# Mutational analysis of a minibinder against MraZ

The target was the transcriptional regulator MraZ from Acidaminococcus.

Target sequence: MGIAAMLMGEYEHSVDAKGRLFVPAKLRSELGKTFVITKGVDGCIDVYPMDAWDRLQQSFAQQTLPKKKARDVSRFLFGNSMEVEPDKQGRILLPQTLRKFAQIEGLATIIGTGTKAEIWDTKRYEAYSSEVESDVAAIVEDLEI

Starting minibinder sequence: SERERQEATIEAFIAYNLFRSDFYPFYGDSDDPEDRAFLERLKKKTKAALRAALKDPDLPEGVRAQLKKNLAWLNQ

Predicted starting complex, target first:
Amino acid sequence: MGIAAMLMGEYEHSVDAKGRLFVPAKLRSELGKTFVITKGVDGCIDVYPMDAWDRLQQSFAQQTLPKKKARDVSRFLFGNSMEVEPDKQGRILLPQTLRKFAQIEGLATIIGTGTKAEIWDTKRYEAYSSEVESDVAAIVEDLEI
Amino acid sequence: SERERQEATIEAFIAYNLFRSDFYPFYGDSDDPEDRAFLERLKKKTKAALRAALKDPDLPEGVRAQLKKNLAWLNQ
């Protein structure tokens, strides 16, 4: 997979009464036939292509974790993920547990961030994005690369 | 080579995701010196990976912007 094939862009679609969300064709082409959804630390649903998920798990397994929290980290990583496959209309079912976690009630925003995508409740994303934009503006001038 | 630069970019995103999503939430507020040392080592490696990826002059604009955003988050 080349760099130009990274998950990028911002898309808005509604979640239907059954919890199904359309995944845009551009993202589906990069995510593949089967991909992983899980809880995101910022209160979104994280979406990983299978190869990115596998690399993440391999990198995790190579770490020597401090013993006290190692079990909790493993439960978070493995206990919250599931494989999904879009239906013929390009929709995935978001389990009720993930919808409740992300507080998705109707309108969802999907954003690509490189090797993963994120699914947000749109109102929560707008609030989150506004706050982040303020913080980034204050920091960006220090990034001279 | 182009392949090596592409792999560096993928590695940088993976390293950031691992740090931000899997380790920082559990160790970020710990007062335990072992936890802090672990997190600082991982943060250093993640920053190095992001900086290495950003050396590629041919990165697509969106990819470069996202790598910069990720690095900014680590520097706060």

All structures and binding outcomes were computational predictions, and none was measured.

## Step 1

The model indicated that alanine in place of both Ile10 and Gln66 of the binder weakened the interface. No reliable pose was obtained. In the starting design, which remained the reference, Ile10 in helix 1 lay against target Met6 and Arg55, and Gln66 in helix 3 against target Thr113. Shortening either side chain could have removed useful packing.

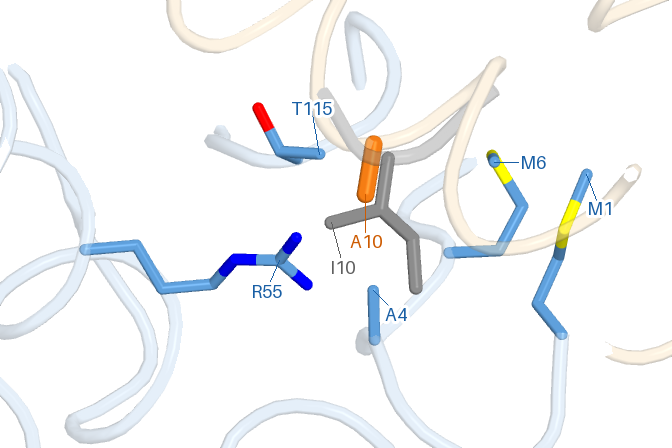
Alanine (orange) in place of binder Ile10 (gray), with target residues including Met6, Arg55 and Thr115 in blue. Throughout, dashed lines are the polar contacts of just the one model drawn; only those that persist from model to model count as bonds in the text.

## Step 2

In terms of predicted binding, aspartate in place of both Asn17 and Gly62 was an improvement over the reference. Asp17 in helix 1 kept the hydrogen bond to target Thr115 and added a salt bridge to its packing against target Lys116. Asp62 in helix 3 rested on target Met8, which glycine had only grazed. Either mutation may have supplied the gain, and both were carried forward.

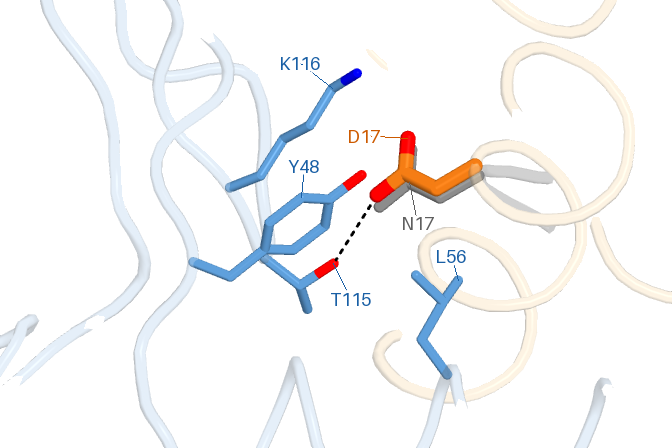
Aspartate in place of Asn17, with target Thr115 and Lys116.

## Step 3

With leucine in place of both Ile14 and Phe38, the modelled interface was plausibly less stable. Leu14 in helix 1 retained target Arg55 and Thr115 but lost Ala52 and Leu56. In helix 2, Phe38 had covered target Leu65 and Pro66, whereas leucine scarcely reached Leu65. Both sites stayed hydrophobic, suggesting that shape mattered. The pair was discarded.

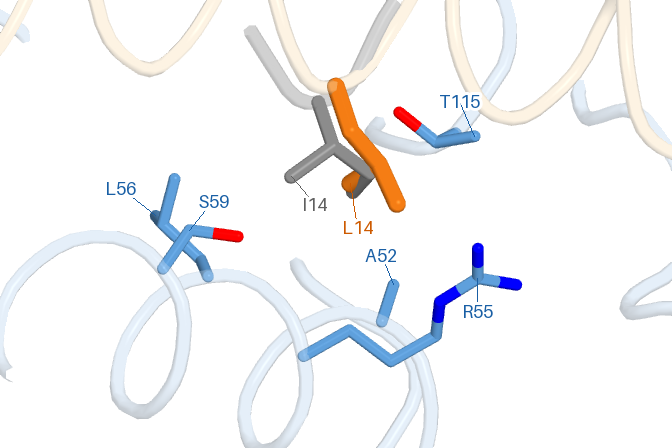
Leucine in place of Ile14, with target Ala52, Arg55 and Leu56.

## Step 4

Proline in place of Asp17 and asparagine in place of Phe26 had a strongly unfavorable predicted effect and were dropped. The binder could not be placed with confidence. Proline cannot form a salt bridge with target Lys116 and may have distorted helix 1, while asparagine removed the ring that had met target Asp72, Val73 and Phe76.

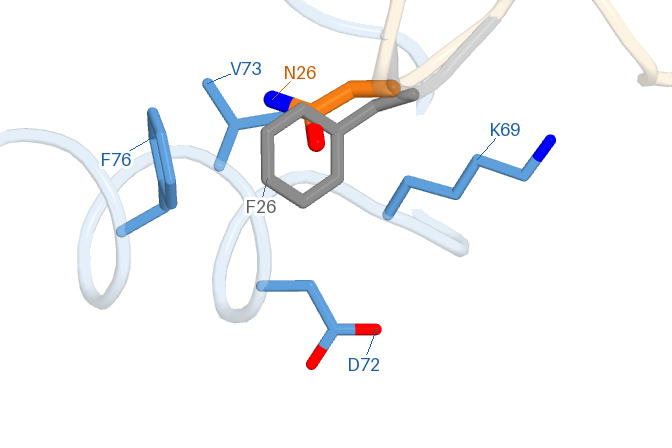
Asparagine in place of Phe26, overlaid on the reference pose, with target Asp72, Val73 and Phe76.

## Step 5

With the reference as the baseline, isoleucine in place of Thr9 kept predicted affinity about level. This helix 1 position retained target Met6 and also reached target Ile3. The added hydrophobic contact near the target's N terminus apparently offered little, and Thr9 was kept.

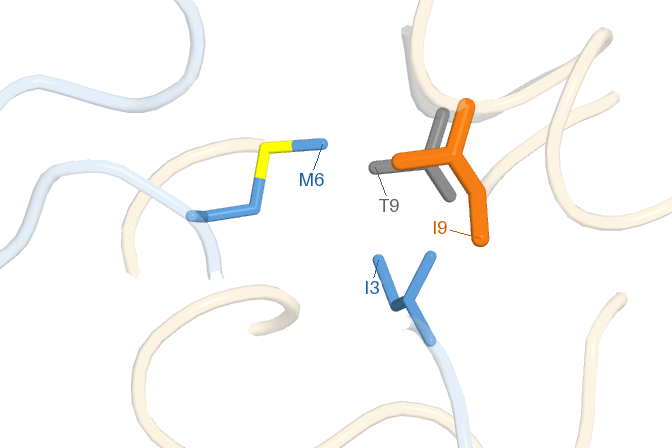
Isoleucine in place of Thr9, with target Ile3 and Met6.

## Step 6

Compared with the reference, the binder carrying glutamine in place of Phe13 showed a large loss of predicted affinity. No dependable complex emerged. The helix 1 ring had spanned target Met6, Thr113, Gly114 and Thr115, a surface that a flexible polar side chain probably covered poorly. Because this mutation was made alone, it singled out Phe13 as important, and the ring was retained.

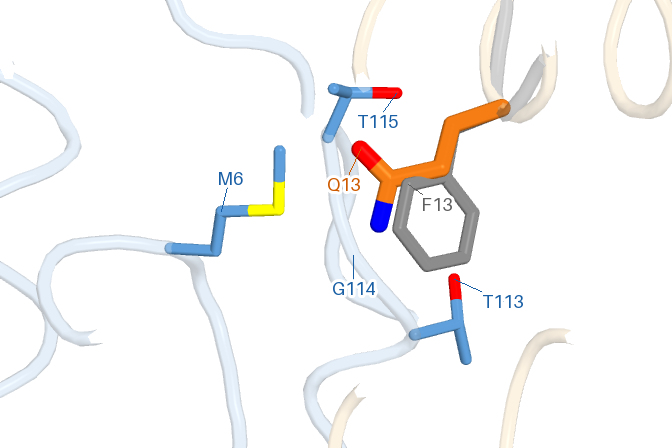
Glutamine in place of Phe13, overlaid on the reference pose, with target Met6 and Thr113 to Thr115.

## Step 7

According to the model, methionine in place of Phe38 left the interface about as strong as before. Methionine gave up target Pro66 but, unlike leucine in step 3, stayed against target Leu65. A hydrophobic side chain with enough reach therefore seemed sufficient here. The reference was unchanged.

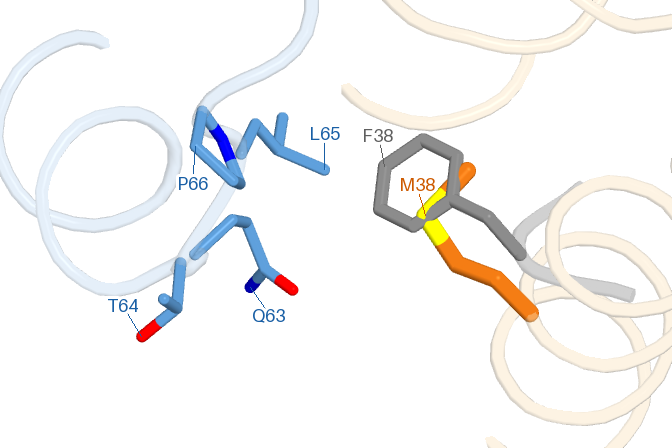
Methionine in place of Phe38, with target Leu65 and Pro66.

## Step 8

For predicted binding, arginine in place of Glu7 with leucine in place of Phe38 was a setback. Reversing the charge in helix 1 removed the salt bridge to target Arg55, leaving Arg7 just brushing target Met1. Leu38 again made only marginal contact with target Leu65. Either loss may have outweighed new contacts near the target's C terminus, and neither mutation was kept.

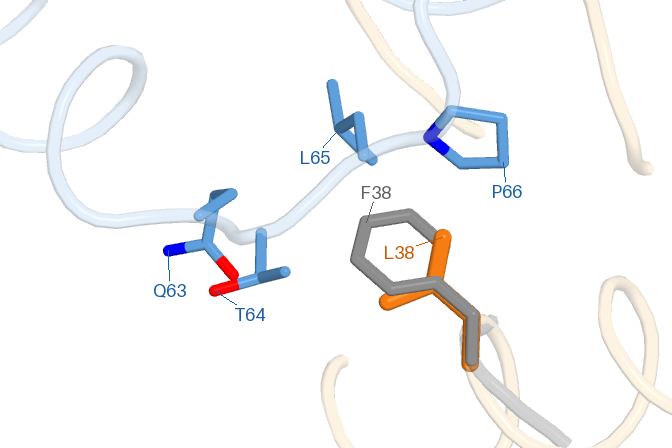
Leucine in place of Phe38, with target Gln63 to Pro66.

## Step 9

With arginine in place of Leu71, the computed interface was plausibly as stable as before. Neither side chain made a persistent target contact from this helix 3 position, which probably explained why a charge was tolerated. Leu71 was retained.

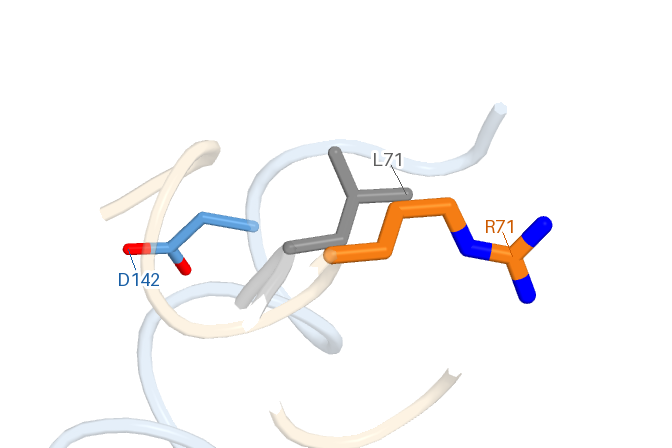
Arginine in place of Leu71, with target Asp142.

## Step 10

Methionine in place of Asp35 had a favorable effect on predicted binding and entered the reference. This helix 2 position lost its salt bridge to target Lys69, and methionine only skimmed target Leu65 and Lys69. Elsewhere, binder Leu18 and Phe38 gained target Gln63 and binder Leu71 gained target Leu143, while binder Phe23, Phe26 and Tyr27 lost some packing. The local contacts did not explain the gain, which may have reflected a broader resettling of the interface.

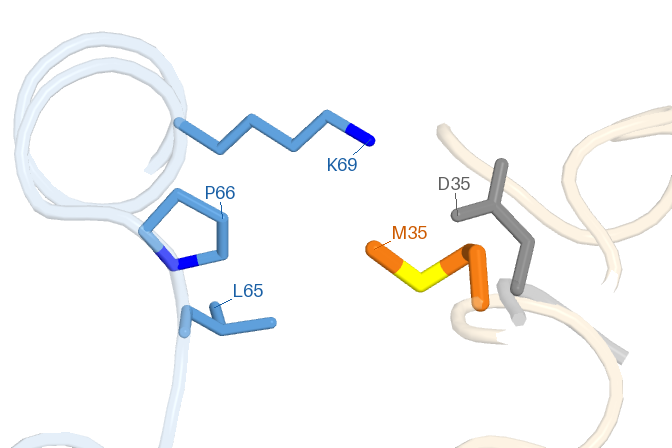
Methionine in place of Asp35, with target Leu65, Pro66 and Lys69.

## Step 11

Against this new baseline, tryptophan in place of Phe26 and aspartate in place of Gln66 sharply lowered predicted affinity and were rejected. The binding mode became uncertain. Tryptophan may have been too bulky where Phe26 met target Phe76, or the shorter, charged aspartate may have failed to replace glutamine against target Thr113. The two effects could not be separated.

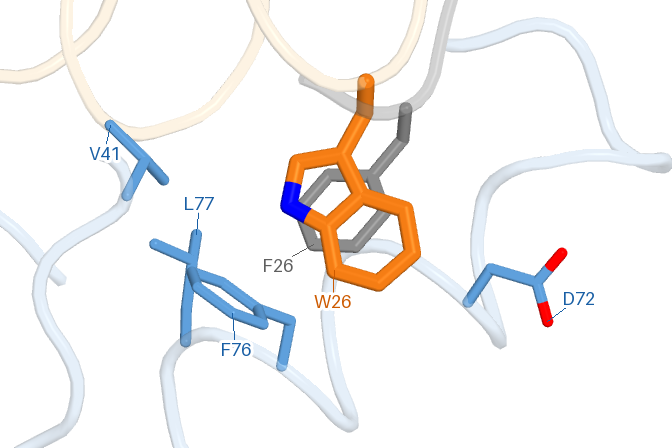
Tryptophan in place of Phe26, with target Val41, Phe76 and Leu77.

## Step 12

Relative to the reference, the binder carrying aspartate in place of Ile10 and tryptophan in place of Ile14 showed a large loss of computed affinity. It had no credible pose and was set aside. Together, the isoleucines had covered target Met6, Ala52, Arg55, Leu56 and Thr115. Burying a charge or crowding this patch with a large ring could each have unseated helix 1.

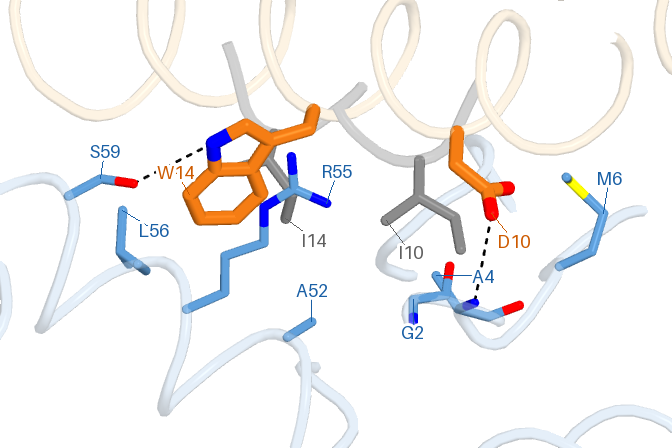
Aspartate in place of Ile10 and tryptophan in place of Ile14, with target Met6, Ala52, Arg55 and Leu56.

## Step 13

The model indicated that arginine in place of Glu7 and tyrosine in place of Phe13 greatly weakened the interface. No pose was trustworthy, and the reference stood. Arginine again removed the acidic partner of target Arg55. The drop exceeded that in step 8, hinting that the tyrosine hydroxyl fitted poorly against target Met6, Gly114 and Thr115, although tyrosine was not tested alone.

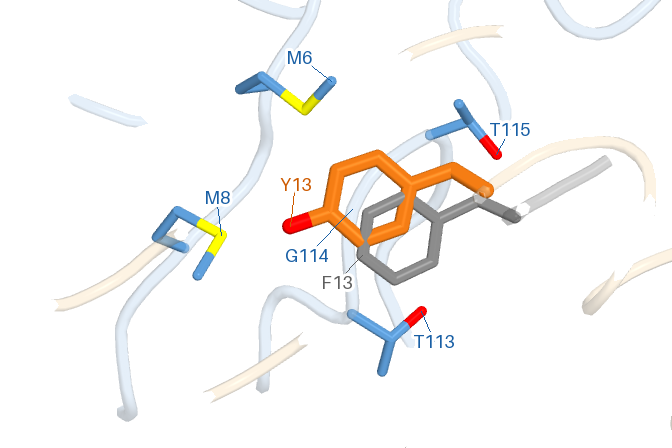
Tyrosine in place of Phe13, with target Met6, Gly114 and Thr115.

## Step 14

In terms of predicted binding, tyrosine in place of Asp22 with isoleucine in place of Tyr27 improved on the reference. Asp22 had sat against target Phe60 and Leu77, a nonpolar setting for a carboxylate, whereas Tyr22 engaged target Leu56, Phe76 and Leu77. Position 27 shifted from target Val73 to Lys69, and binder Met35 settled onto target Leu65. An aromatic ring probably suited the hydrophobic patch better, but its contribution was not isolated. Both helix 1 mutations were carried forward.

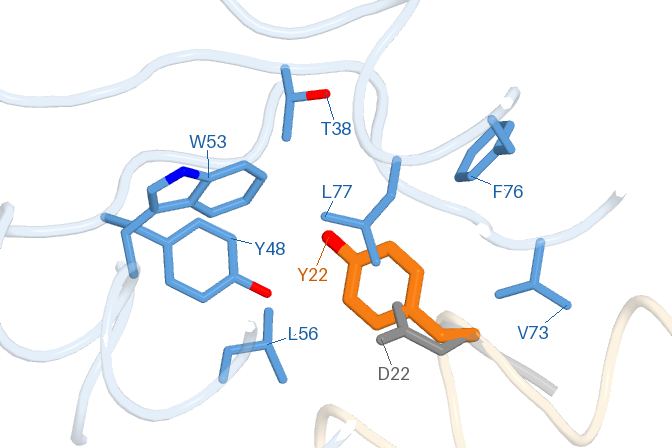
Tyrosine in place of Asp22, with target Leu56, Phe76 and Leu77.

## Step 15

With tyrosine in place of Arg3 and tryptophan in place of Leu54, the modelled interface was plausibly as stable as before. Arg3 in helix 1 had only grazed target Met1, Leu54 in helix 2 had no lasting contact, and neither new ring found a steady partner. The salt bridge from Asp17 to target Lys116 disappeared without evident net cost. Neither mutation was adopted.

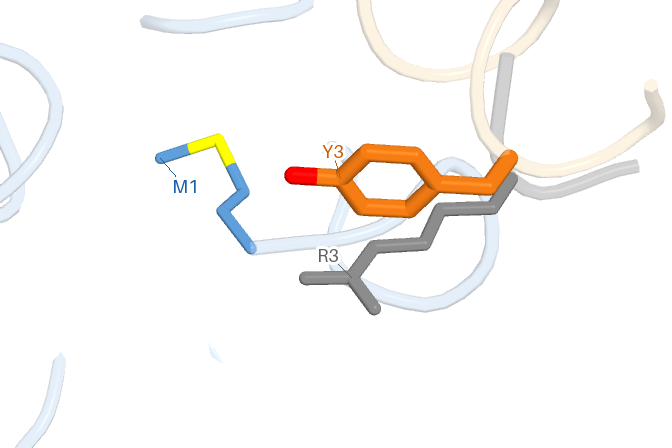
Tyrosine in place of Arg3, with target Met1.

## Step 16

Phenylalanine in place of Leu18 and methionine in place of Phe38 were together neutral for predicted binding and were not kept. Like leucine, Phe18 in helix 1 contacted target Leu56, Ser59, Phe60 and Gln63, while Met38 held target Gln63 and Leu65 more loosely than the ring had. Contacts gained by binder Tyr22 and Phe26 may have balanced those lost by binder Ile14, Asp17 and Phe23.

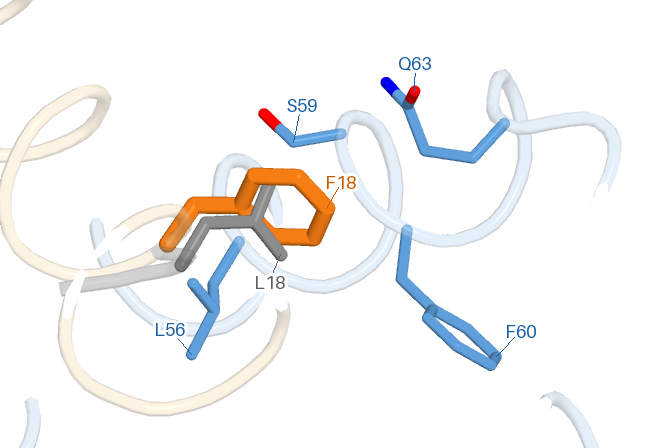
Phenylalanine in place of Leu18, with target Leu56, Ser59, Phe60 and Gln63.

## Step 17

Taking the reference as the baseline, glutamine in place of Glu7 and valine in place of Ser21 lowered expected affinity. The salt bridge from position 7 to target Arg55 became a hydrogen bond. Val21 in helix 1 rested on target Val41, where serine had lightly touched target Val41, Asp46, Phe76 and Lys116. The lost charge pair, or a nonpolar group near charged residues, could have been responsible. The pair was discarded.

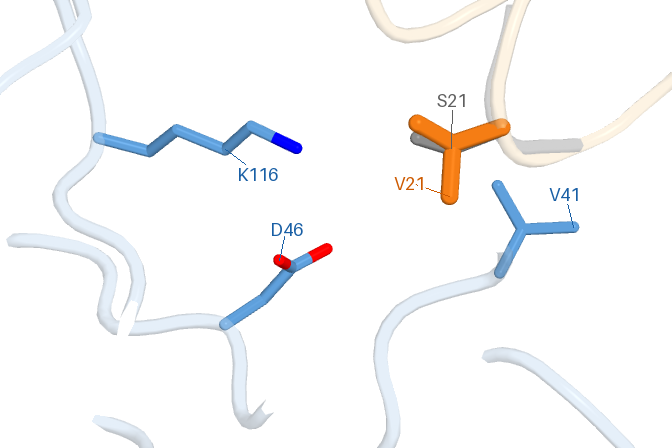
Valine in place of Ser21, with target Val41, Asp46 and Lys116.

## Step 18

Compared with the reference, the binder carrying tryptophan in place of Glu7 and histidine in place of Ile14 lost predicted affinity. Trp7 gave up the salt bridge to target Arg55 and found no stable partner. His14 hydrogen-bonded to target Ser59 but lost target Ala52 and Thr115. Binder Glu11 paired with target Arg55 instead, apparently without making up the difference, and the reference was retained.

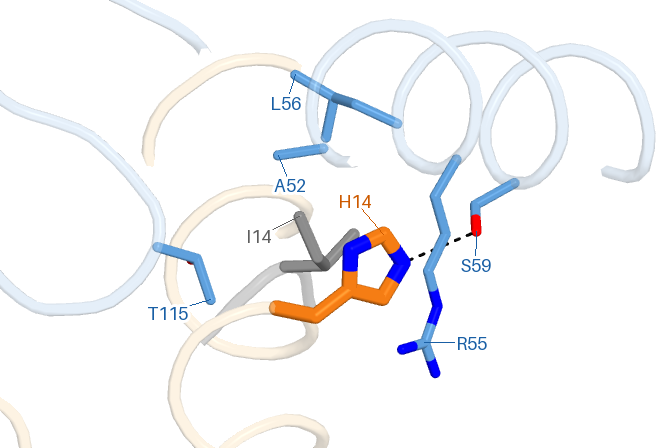
Histidine in place of Ile14, with target Arg55, Leu56 and Ser59.

## Step 19

In the model, tryptophan in place of Ile27 and phenylalanine in place of Ala72 left interface strength essentially unchanged. Trp27 kept target Lys69 and added Val73, while Phe72 in helix 3 kept target Ile139 and added Asp135. Lost contacts from binder Thr9 to target Met6 and from binder Met35 to target Pro66 may have offset these additions. Neither mutation was carried forward.

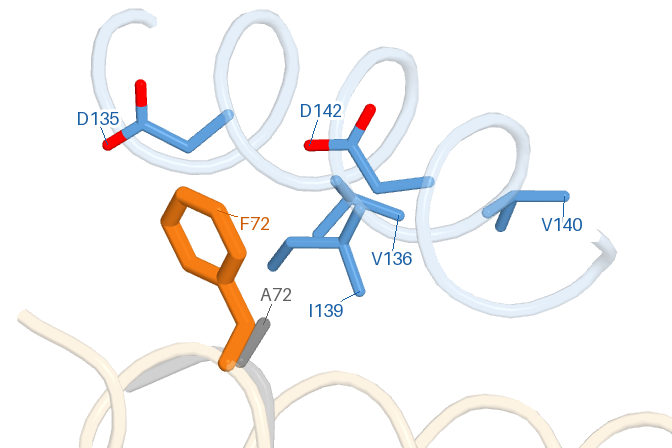
Phenylalanine in place of Ala72, with target Asp135 and Ile139.

## Final design

The best design was the reference established in step 14. It carried aspartate in place of Asn17 and Gly62, tyrosine in place of Asp22, isoleucine in place of Tyr27 and methionine in place of Asp35. Its interface was modelled with confidence, and its predicted binding was far better than that of the starting design.

Final sequence: SERERQEATIEAFIAYDLFRSYFYPFIGDSDDPEMRAFLERLKKKTKAALRAALKDPDLPEDVRAQLKKNLAWLNQ

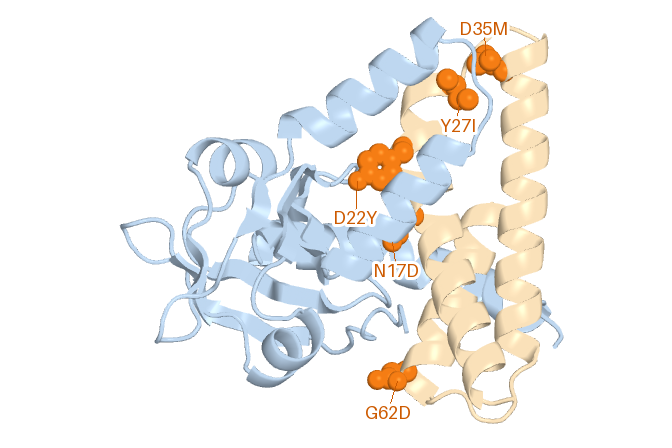
The final complex, with MraZ in pale blue, the binder in pale orange and side chains that differ from the start as orange spheres.

## What the predictions favored

The predictions favored an interface carried by helix 1, with hydrophobic side chains of closely matched shape. The clearest case was phenylalanine at position 13, against target Met6, Gly114 and Thr115. Paired mutations also supported isoleucine at positions 10 and 14, around target Arg55, and phenylalanine at 26, against target Phe76. The nonpolar surface around target Leu56, Phe60 and Leu77 accepted leucine or phenylalanine at 18 and tyrosine at 22. Beside target Leu65, helix 2 did better with methionine than aspartate at 35 and accepted phenylalanine or methionine at 38.

Acidic side chains appeared to suit position 7, opposite target Arg55, and position 17, opposite target Lys116. Every variant lacking Glu7 fared worse, although each carried a second mutation, whereas the Asp17 salt bridge sometimes lapsed without a net penalty.

Larger rings at positions 3, 27, 54 and 72 brought no predicted benefit. The predictions argued most directly against glutamine at 13. On the weaker evidence of paired mutations, they also disfavored tyrosine at 13, proline within helix 1, leucine at 38, loss of the negative charge at 7, and changes of size, branching or polarity at 10, 14 and 26.